# Shaping a minibinder against a Eubacteriales terminase

The target was a terminase from Eubacteriales, possibly a single domain of it, with the sequence: MSGNLVKKGQVGALQTLENFIFQTGLENVKTSINTKTGTASITGSKDGYQYTTTVKREKHGVVQTQASFETNLGKEALISQVKQLLKEGYRQREVADMLGISQSLVSKYSRY

The starting design, an 87-residue minibinder, was: SELERILSRLLRFAKEIDGPYAFPVLLLLFFVLLIASSKGARHVRIRSVGSPFDSPIIDKIRKEVKEELKELGIEVEFERVRLRRRR

A model of the two together, with the target as the first chain:
Amino acid sequence: MSGNLVKKGQVGALQTLENFIFQTGLENVKTSINTKTGTASITGSKDGYQYTTTVKREKHGVVQTQASFETNLGKEALISQVKQLLKEGYRQREVADMLGISQSLVSKYSRY
Amino acid sequence: SELERILSRLLRFAKEIDGPYAFPVLLLLFFVLLIASSKGARHVRIRSVGSPFDSPIIDKIRKEVKEELKELGIEVEFERVRLRRRR
């Protein structure tokens, strides 16, 4: 369920990063690493918004995606956002992380 | 190291910008972390999704990130993804 984005290597820089993220006041911070897809992400929430930063290593470079969405959307708006994100090519788990909902709910909403 | 210097400079800059800078800081720091771990990356695409990323303050930060990384030989391309486009 969980992963730790923080890896050894640049200890001083990583400590600075962690301290700064803590100072932002984000709540429910989660990190994840998926070695199968080569993806790492950090999510957190504050003041009614979910914030997600995802980085994916690709053969031609690095793609970073930054997303922020309201956490208190009505069902109709949420279904619309699920469909739009999938249409943009994001995987269901990525959409779940971006919207702060379960992957099973993403799958359900994708069929509408 | 050059990475630590850039990170420190960006952190000072971000602290001087009032407002919703939590996400821009996450972008800058997470990105710098990944460049450090992704040896050899020369091209980075950064996609922004959601209305909080439409602020002019974010545009200023994008420019600073692009300029700083260009000096390291890294080309950055910013892309906005709009979900509620039109009817």

The site combined an exposed strand edge, running from target V62 to S68, with neighbouring helices. The binder's first strand paired with this edge through backbone hydrogen bonds. Its first helix touched target A13 and F20, its second met target Y51, and its C-terminal segment lay against target F69, Q84, L85 and E88.

All structures and outcomes here were predicted computationally, and none was tested experimentally. Each candidate was compared with the parent sequence, the best design up to that point, and its mutations were carried forward only where stated. Residues belong to the binder unless assigned to the target.

## The paired strand and its surroundings

The L29->F, F30->K and V49->A mutations compromised predicted affinity for the target. On the first strand, A49 kept the backbone bonds to target Q66 and S68 but lost valine's packing against target F69. In the second helix, position 29 made no steady contact either way, and K30 only grazed the target. The shorter side chain at 49 may have mattered, although the whole binder also shifted.

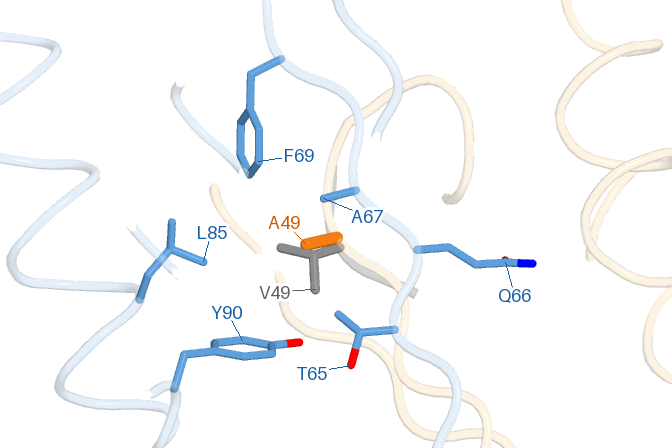
V49->A is shown near target Q66, A67 and F69, with the old side chain gray, the new one orange and target residues blue. In every panel, a dashed line is a polar contact in that particular model; the discussion ignores those that don't recur across predictions.

As for L33->I, R47->G and R84->K, the binder was predicted to end up binding worse. Glycine preserved the strand pairing but removed arginine's packing on target V63 and T65, and its flexibility generally suits strands poorly. Positions 33 and 84 contributed little direct contact. The pose moved, pulling V81 off target E88 and L83 off target F69 and L85.

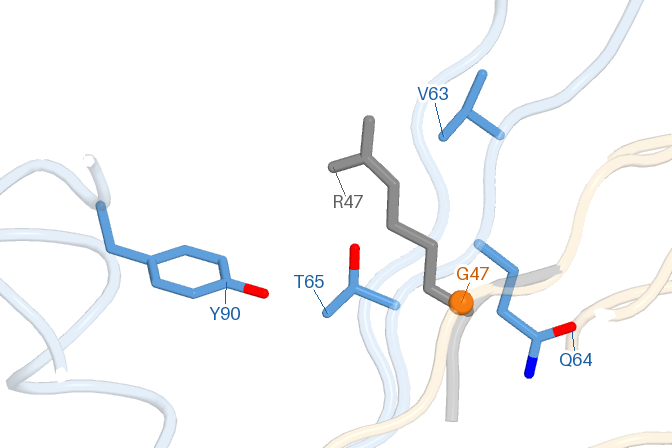
R47->G is shown beside target V63, Q64 and T65.

The L27->V, S38->T and I46->E variant showed greatly reduced predicted binding, and could not be placed reliably on the target. In the parent sequence, I46 rested on target Q66, L27 brushed target Q64 and Q66, and S38 had no lasting contact. A charge at 46 may have disturbed the packing around the strand, but no new contacts were available to test this.

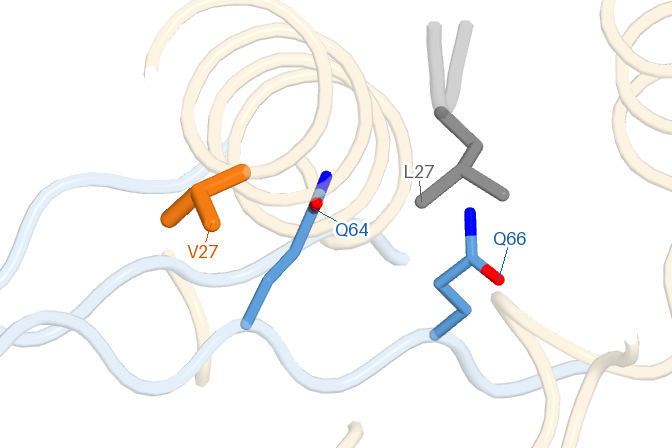
L27->V is shown near target Q64 and Q66, with the variant overlaid on the parent's pose.

E4->D, K15->R and L83->R weakened binding in the model. The first two were conservative changes in the first helix, at positions with little or no contact. L83 had nestled against target F69, Q84 and L85, whereas arginine found no steady partner, suggesting that this largely nonpolar patch suited a charged side chain poorly.

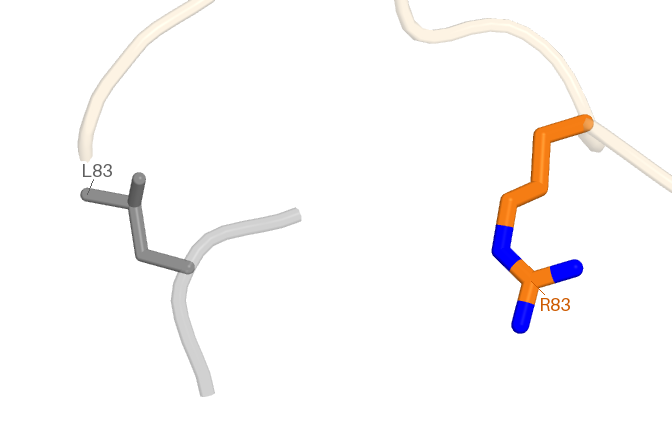
L83->R is shown with the parent overlaid on the new pose, and no target residue close enough to draw.

The R45->V, F53->M and V81->A mutations lowered predicted affinity. V45 still paired with target V62 and Q64 but no longer packed on target V63. M53 retained target S68 while losing target Q66 and A67, and A81 did not reach target E88. New hydrogen bonds from S51 to target S68 apparently failed to offset these scattered losses.

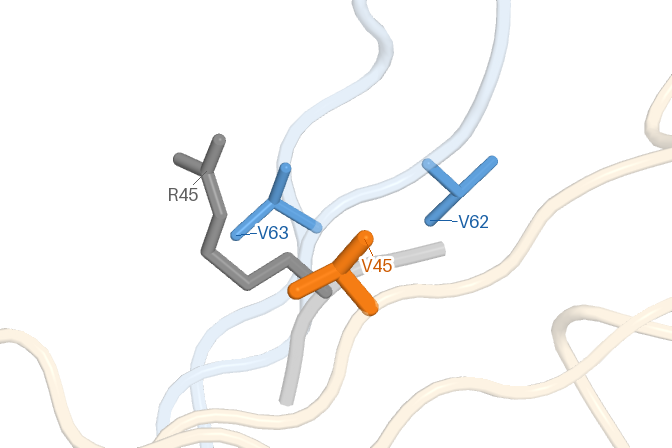
R45->V is shown beside target V62 and V63.

With A22->G, R47->K and S48->R, the binder was expected to bind about as well as before, and the parent sequence was retained. Lysine kept the strand pairing and the packing on target V63, plausibly because it has a long aliphatic stem like arginine's. R48 gave up serine's hydrogen bond to target Q66, which suggested that bond was dispensable. Position 22 stayed out of contact.

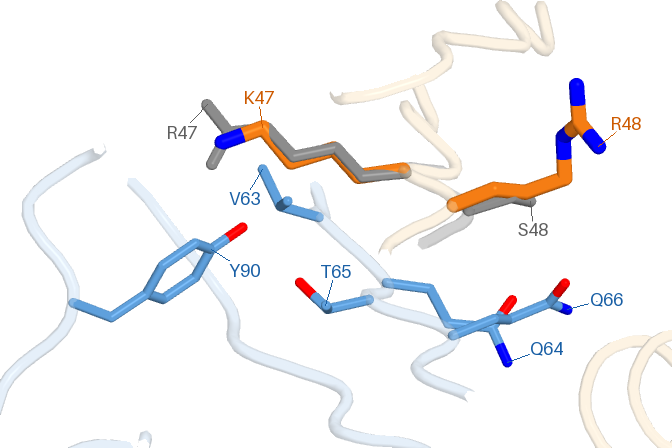
R47->K and S48->R are shown along target V63 to Q66.

The L27->F and I46->F variant showed essentially unchanged predicted binding and was not carried forward. F27 reached target T53, and F46 covered target Q64 as well as Q66, while P52 slipped off target S68. There was evidently room for both rings, but the added contact brought no net benefit.

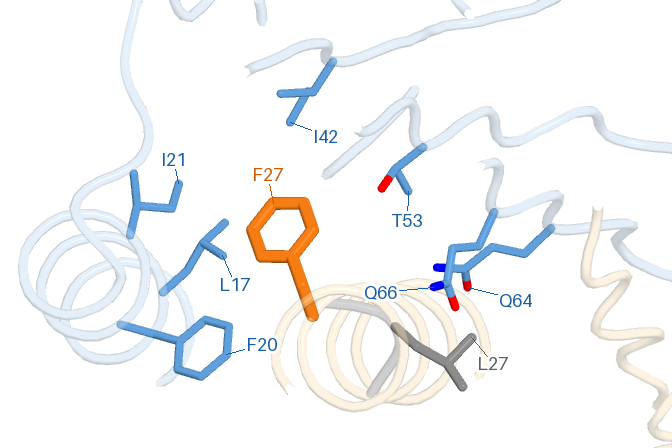
L27->F is shown among target residues including T53, Q64 and Q66.

H43->E, V49->A and F53->S sharply weakened modelled binding, leaving no dependable bound structure. H43 had paired with target V62 at one end of the strand, while V49 and F53 had covered target A67 and its neighbours at the other. Altering both ends together may have destabilized the pairing.

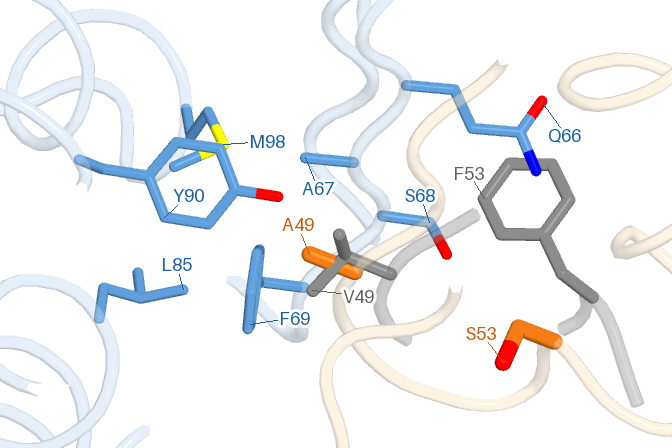
V49->A and F53->S are shown near target Q66 to F69.

## The second helix and the ends of the interface

The L27->S, H43->Y and L83->I mutations boosted predicted affinity, and this candidate became the parent sequence. Where leucine had made only glancing contact, S27 formed a backbone-mediated hydrogen bond with target Q64 and packed on target Q66. F23 now also reached target T52 and T53, perhaps because the smaller residue let the helix settle closer. Y43 preserved the pairing with target V62, and I83 added target Q81 to leucine's partners. No single mutation could be credited.

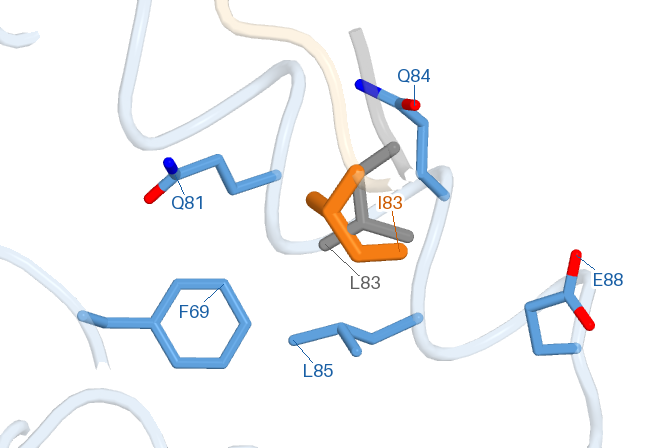
L83->I is shown among target F69, Q81, Q84, L85 and E88.

As for L29->I, F31->L and S37->E, the binder was predicted to bind better, and all were carried forward. I29 packed on target L17 and F20, a hydrophobic helical surface suited to its branched side chain. L31 kept phenylalanine's contacts with target V62 and Q64, and E37 came to rest on target G9. Elsewhere, L26 gained target L17, R42 paired with target H60, and Y43 hydrogen-bonded to target E58. The gain seemed to be shared between helix and strand.

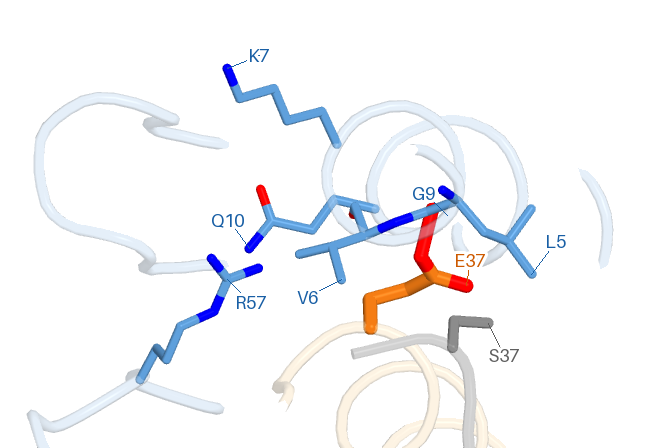
S37->E is shown near target V6, G9, Q10 and R57.

The Y43->R and I83->R variant showed much poorer predicted binding. R43 kept the backbone pairing but lost tyrosine's bond to target E58 and its packing on target H60 and G61. R83 again made no steady contact, and R85 lost a salt bridge to target E70. Both ends of the interface appeared to loosen.

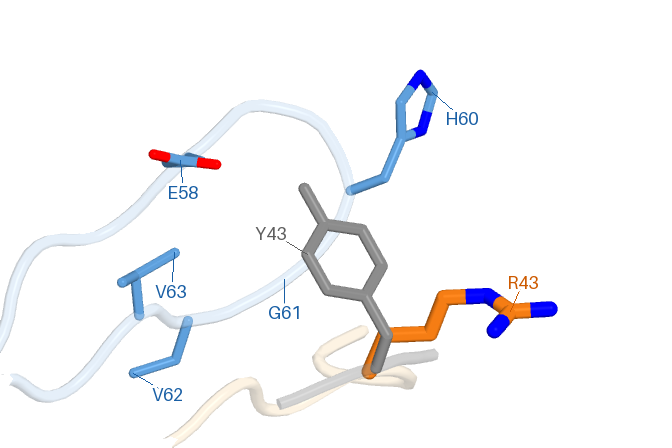
Y43->R is shown beside target E58, H60, G61 and V62.

K39->P, G50->I and V81->I markedly weakened computed binding. The local contacts explained little: position 39 remained free, position 50 still only skimmed the target, and I81 packed on target E88 as valine had. Farther away, L26 lost target F20 and I21. Proline and isoleucine may have restricted the binder's loops enough to alter its fit.

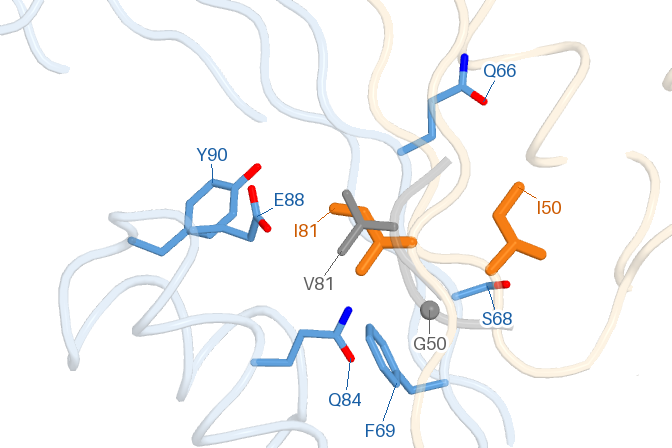
V81->I and G50->I are shown near target Q66, S68, F69 and E88.

The E37->N, Y43->L and F53->N mutations compromised predicted affinity. N37 left target G9, and N53 kept only a slight contact with target S68. L43 made backbone bonds to target H60 and V62 but had no hydroxyl to offer target E58, consistent with a role for tyrosine beyond strand pairing.

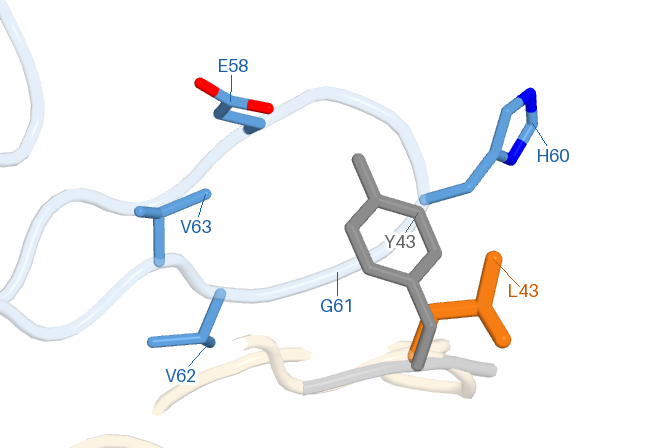
Y43->L is shown beside target E58, H60 and V62.

## The helical face and flanking loops

With F30->L, A41->N and R86->M, the binder was expected to bind worse. By this stage F30 lay between target L17 and the target's sheet. Leucine retained target L17, A40 and V55 but lost target S41, I42 and T53, suggesting that it underfilled the space. N41 made only faint contact, and the neighbouring R42 and Y43 lost their bonds to target H60 and E58. New packing of M86 on target E76, A77 and S80 did not compensate.

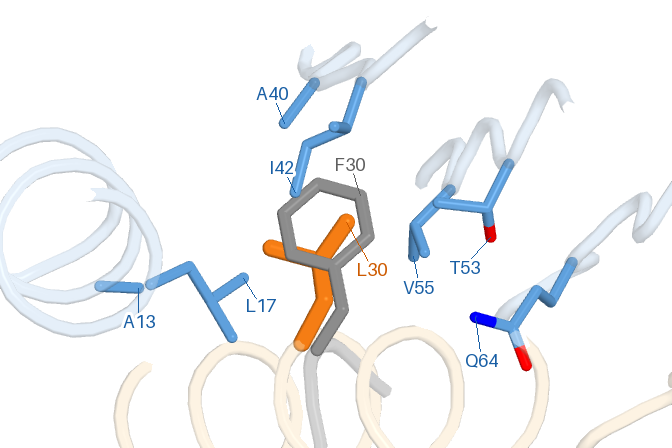
F30->L is shown among target L17, A40, I42, T53 and V55.

The L33->F, I46->N and G50->V variant showed a large drop in predicted binding. L33 had packed on target A13, T16 and L17, but the bulkier ring touched only target A13. N46 exchanged packing on target Q66 for a hydrogen bond to target Q64, while V50 remained peripheral. F23 also lost target T52 and T53. Both replacements of G50 thus accompanied large predicted losses, although neither was tried alone.

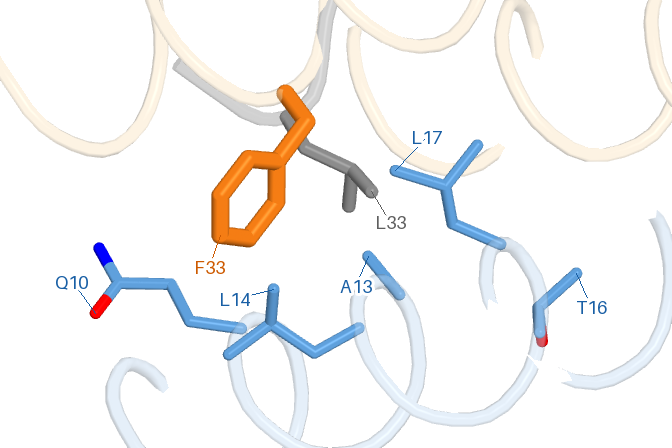
L33->F is shown against target A13, T16 and L17.

A41->M, I83->N and R85->V weakened binding in the prediction. M41 gained packing on target V62, but N83 abandoned the patch around target F69 and L85. V85 lost both the salt bridge to target E70 and contact with target L73. Like arginine, polar asparagine seemed unable to replace an aliphatic residue at 83.

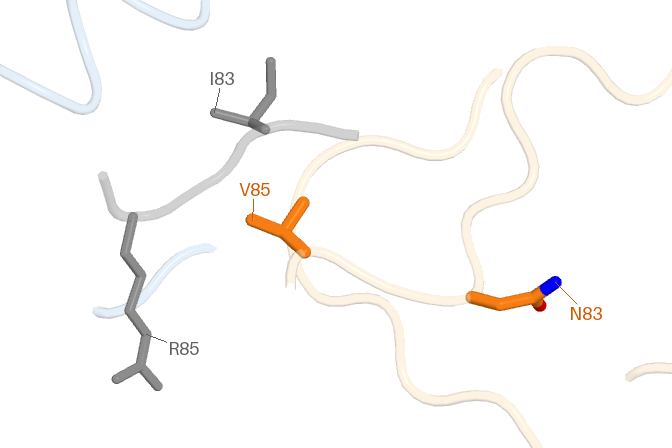
I83->N and R85->V are shown with the parent overlaid on the new pose, and no target residue near enough to appear.

The L34->E and S48->V mutations raised predicted affinity and entered the parent sequence. E34 kept leucine's packing on target V55, added target Q10, and formed a salt bridge with target R57, which lost its hydrogen bond to S38. Glutamate plausibly suited this spot by combining a nonpolar stem with a complementary charge. V48, like serine, hardly met target Q66, but valine's preference for strands may also have helped.

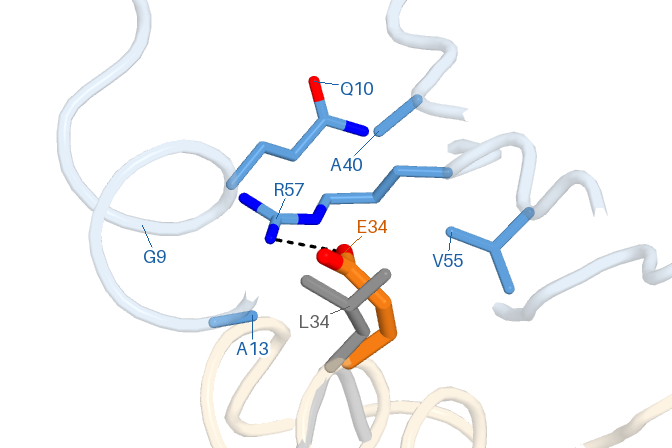
L34->E is shown near target Q10, V55 and R57.

As for L26->F and A41->Q, the binder was predicted to bind far worse, and no credible docked arrangement emerged. L26 had fitted against target L17, F20 and I21, and A41 against target G61. Both replacements were larger, so crowding at either position was a possible cause.

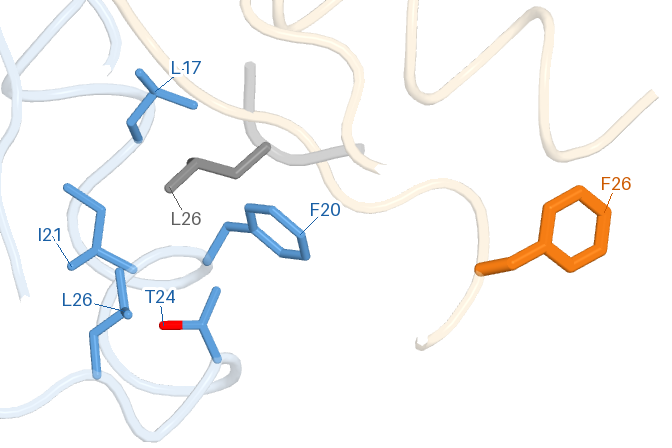
L26->F is shown near target L17, F20 and I21, with the variant overlaid on the parent's pose.

The L33->Q, P52->F and V81->P variant showed reduced predicted binding. Q33 held target A13 and T16 but lost the hydrophobic target L17, and F52 found no steady partner. P81 lost target E88, while I83 withdrew from target Q81 and Q84. Proline, lacking a backbone NH, may have distorted the second strand.

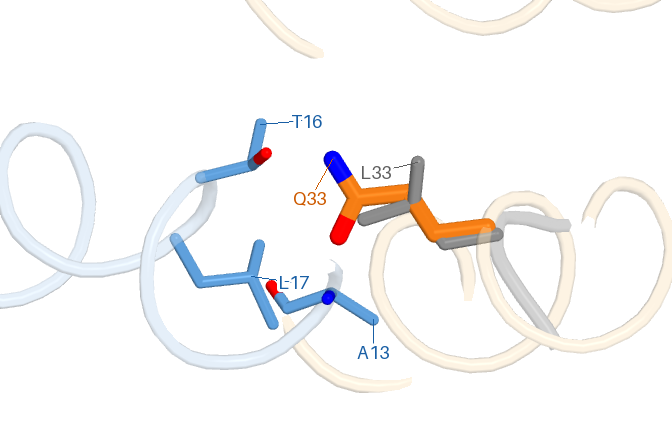
L33->Q is shown beside target A13, T16 and L17.

## What the target favored

The best design carried L27->S, L29->I, F31->L, L34->E, S37->E, H43->Y, S48->V and L83->I. It was predicted to bind far better than the starting design, through a confidently modelled interface.

Its sequence was: SELERILSRLLRFAKEIDGPYAFPVLSLIFLVLEIAESKGARYVRIRVVGSPFDSPIIDKIRKEVKEELKELGIEVEFERVRIRRRR

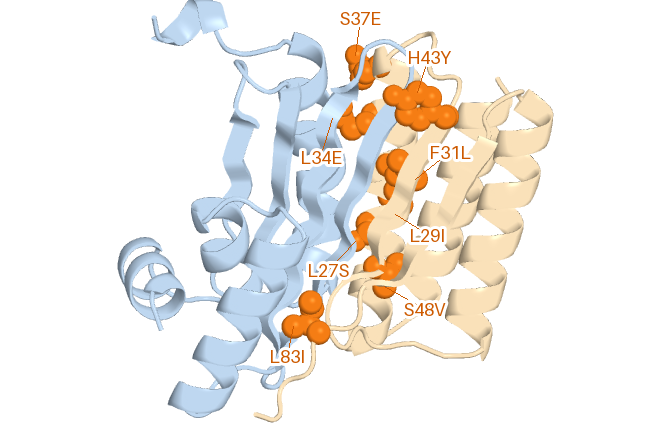
The final complex is shown with the target pale blue, the binder pale orange and the side chains that differ from the start as orange spheres.

Because mutations were always combined, preferences at individual positions remained inferences. The predictions favored a strand pairing with target H60 to S68, with tyrosine at 43 reaching target E58, a hydrophobic residue at 46, a long side chain at 47, and valine at 49 against target F69.

On the second helix, they favored aliphatic residues at 26, 29 and 33 against the surface around target L17, leucine at 31, and phenylalanine at 30 between the target's helix and sheet. Polar residues fitted alongside these: serine at 27 near target T53 and Q64, glutamate at 34 opposite target R57, and glutamate at 37 over target G9. The C-terminal segment fared best with valine at 81, isoleucine at 83 on target F69 and L85, and arginine at 85 facing target E70.

The predictions argued against polar or charged residues at 46 and 83, aromatic rings at 26 and 33, smaller side chains at 30 and 49, and replacement of A41, G50 or F53.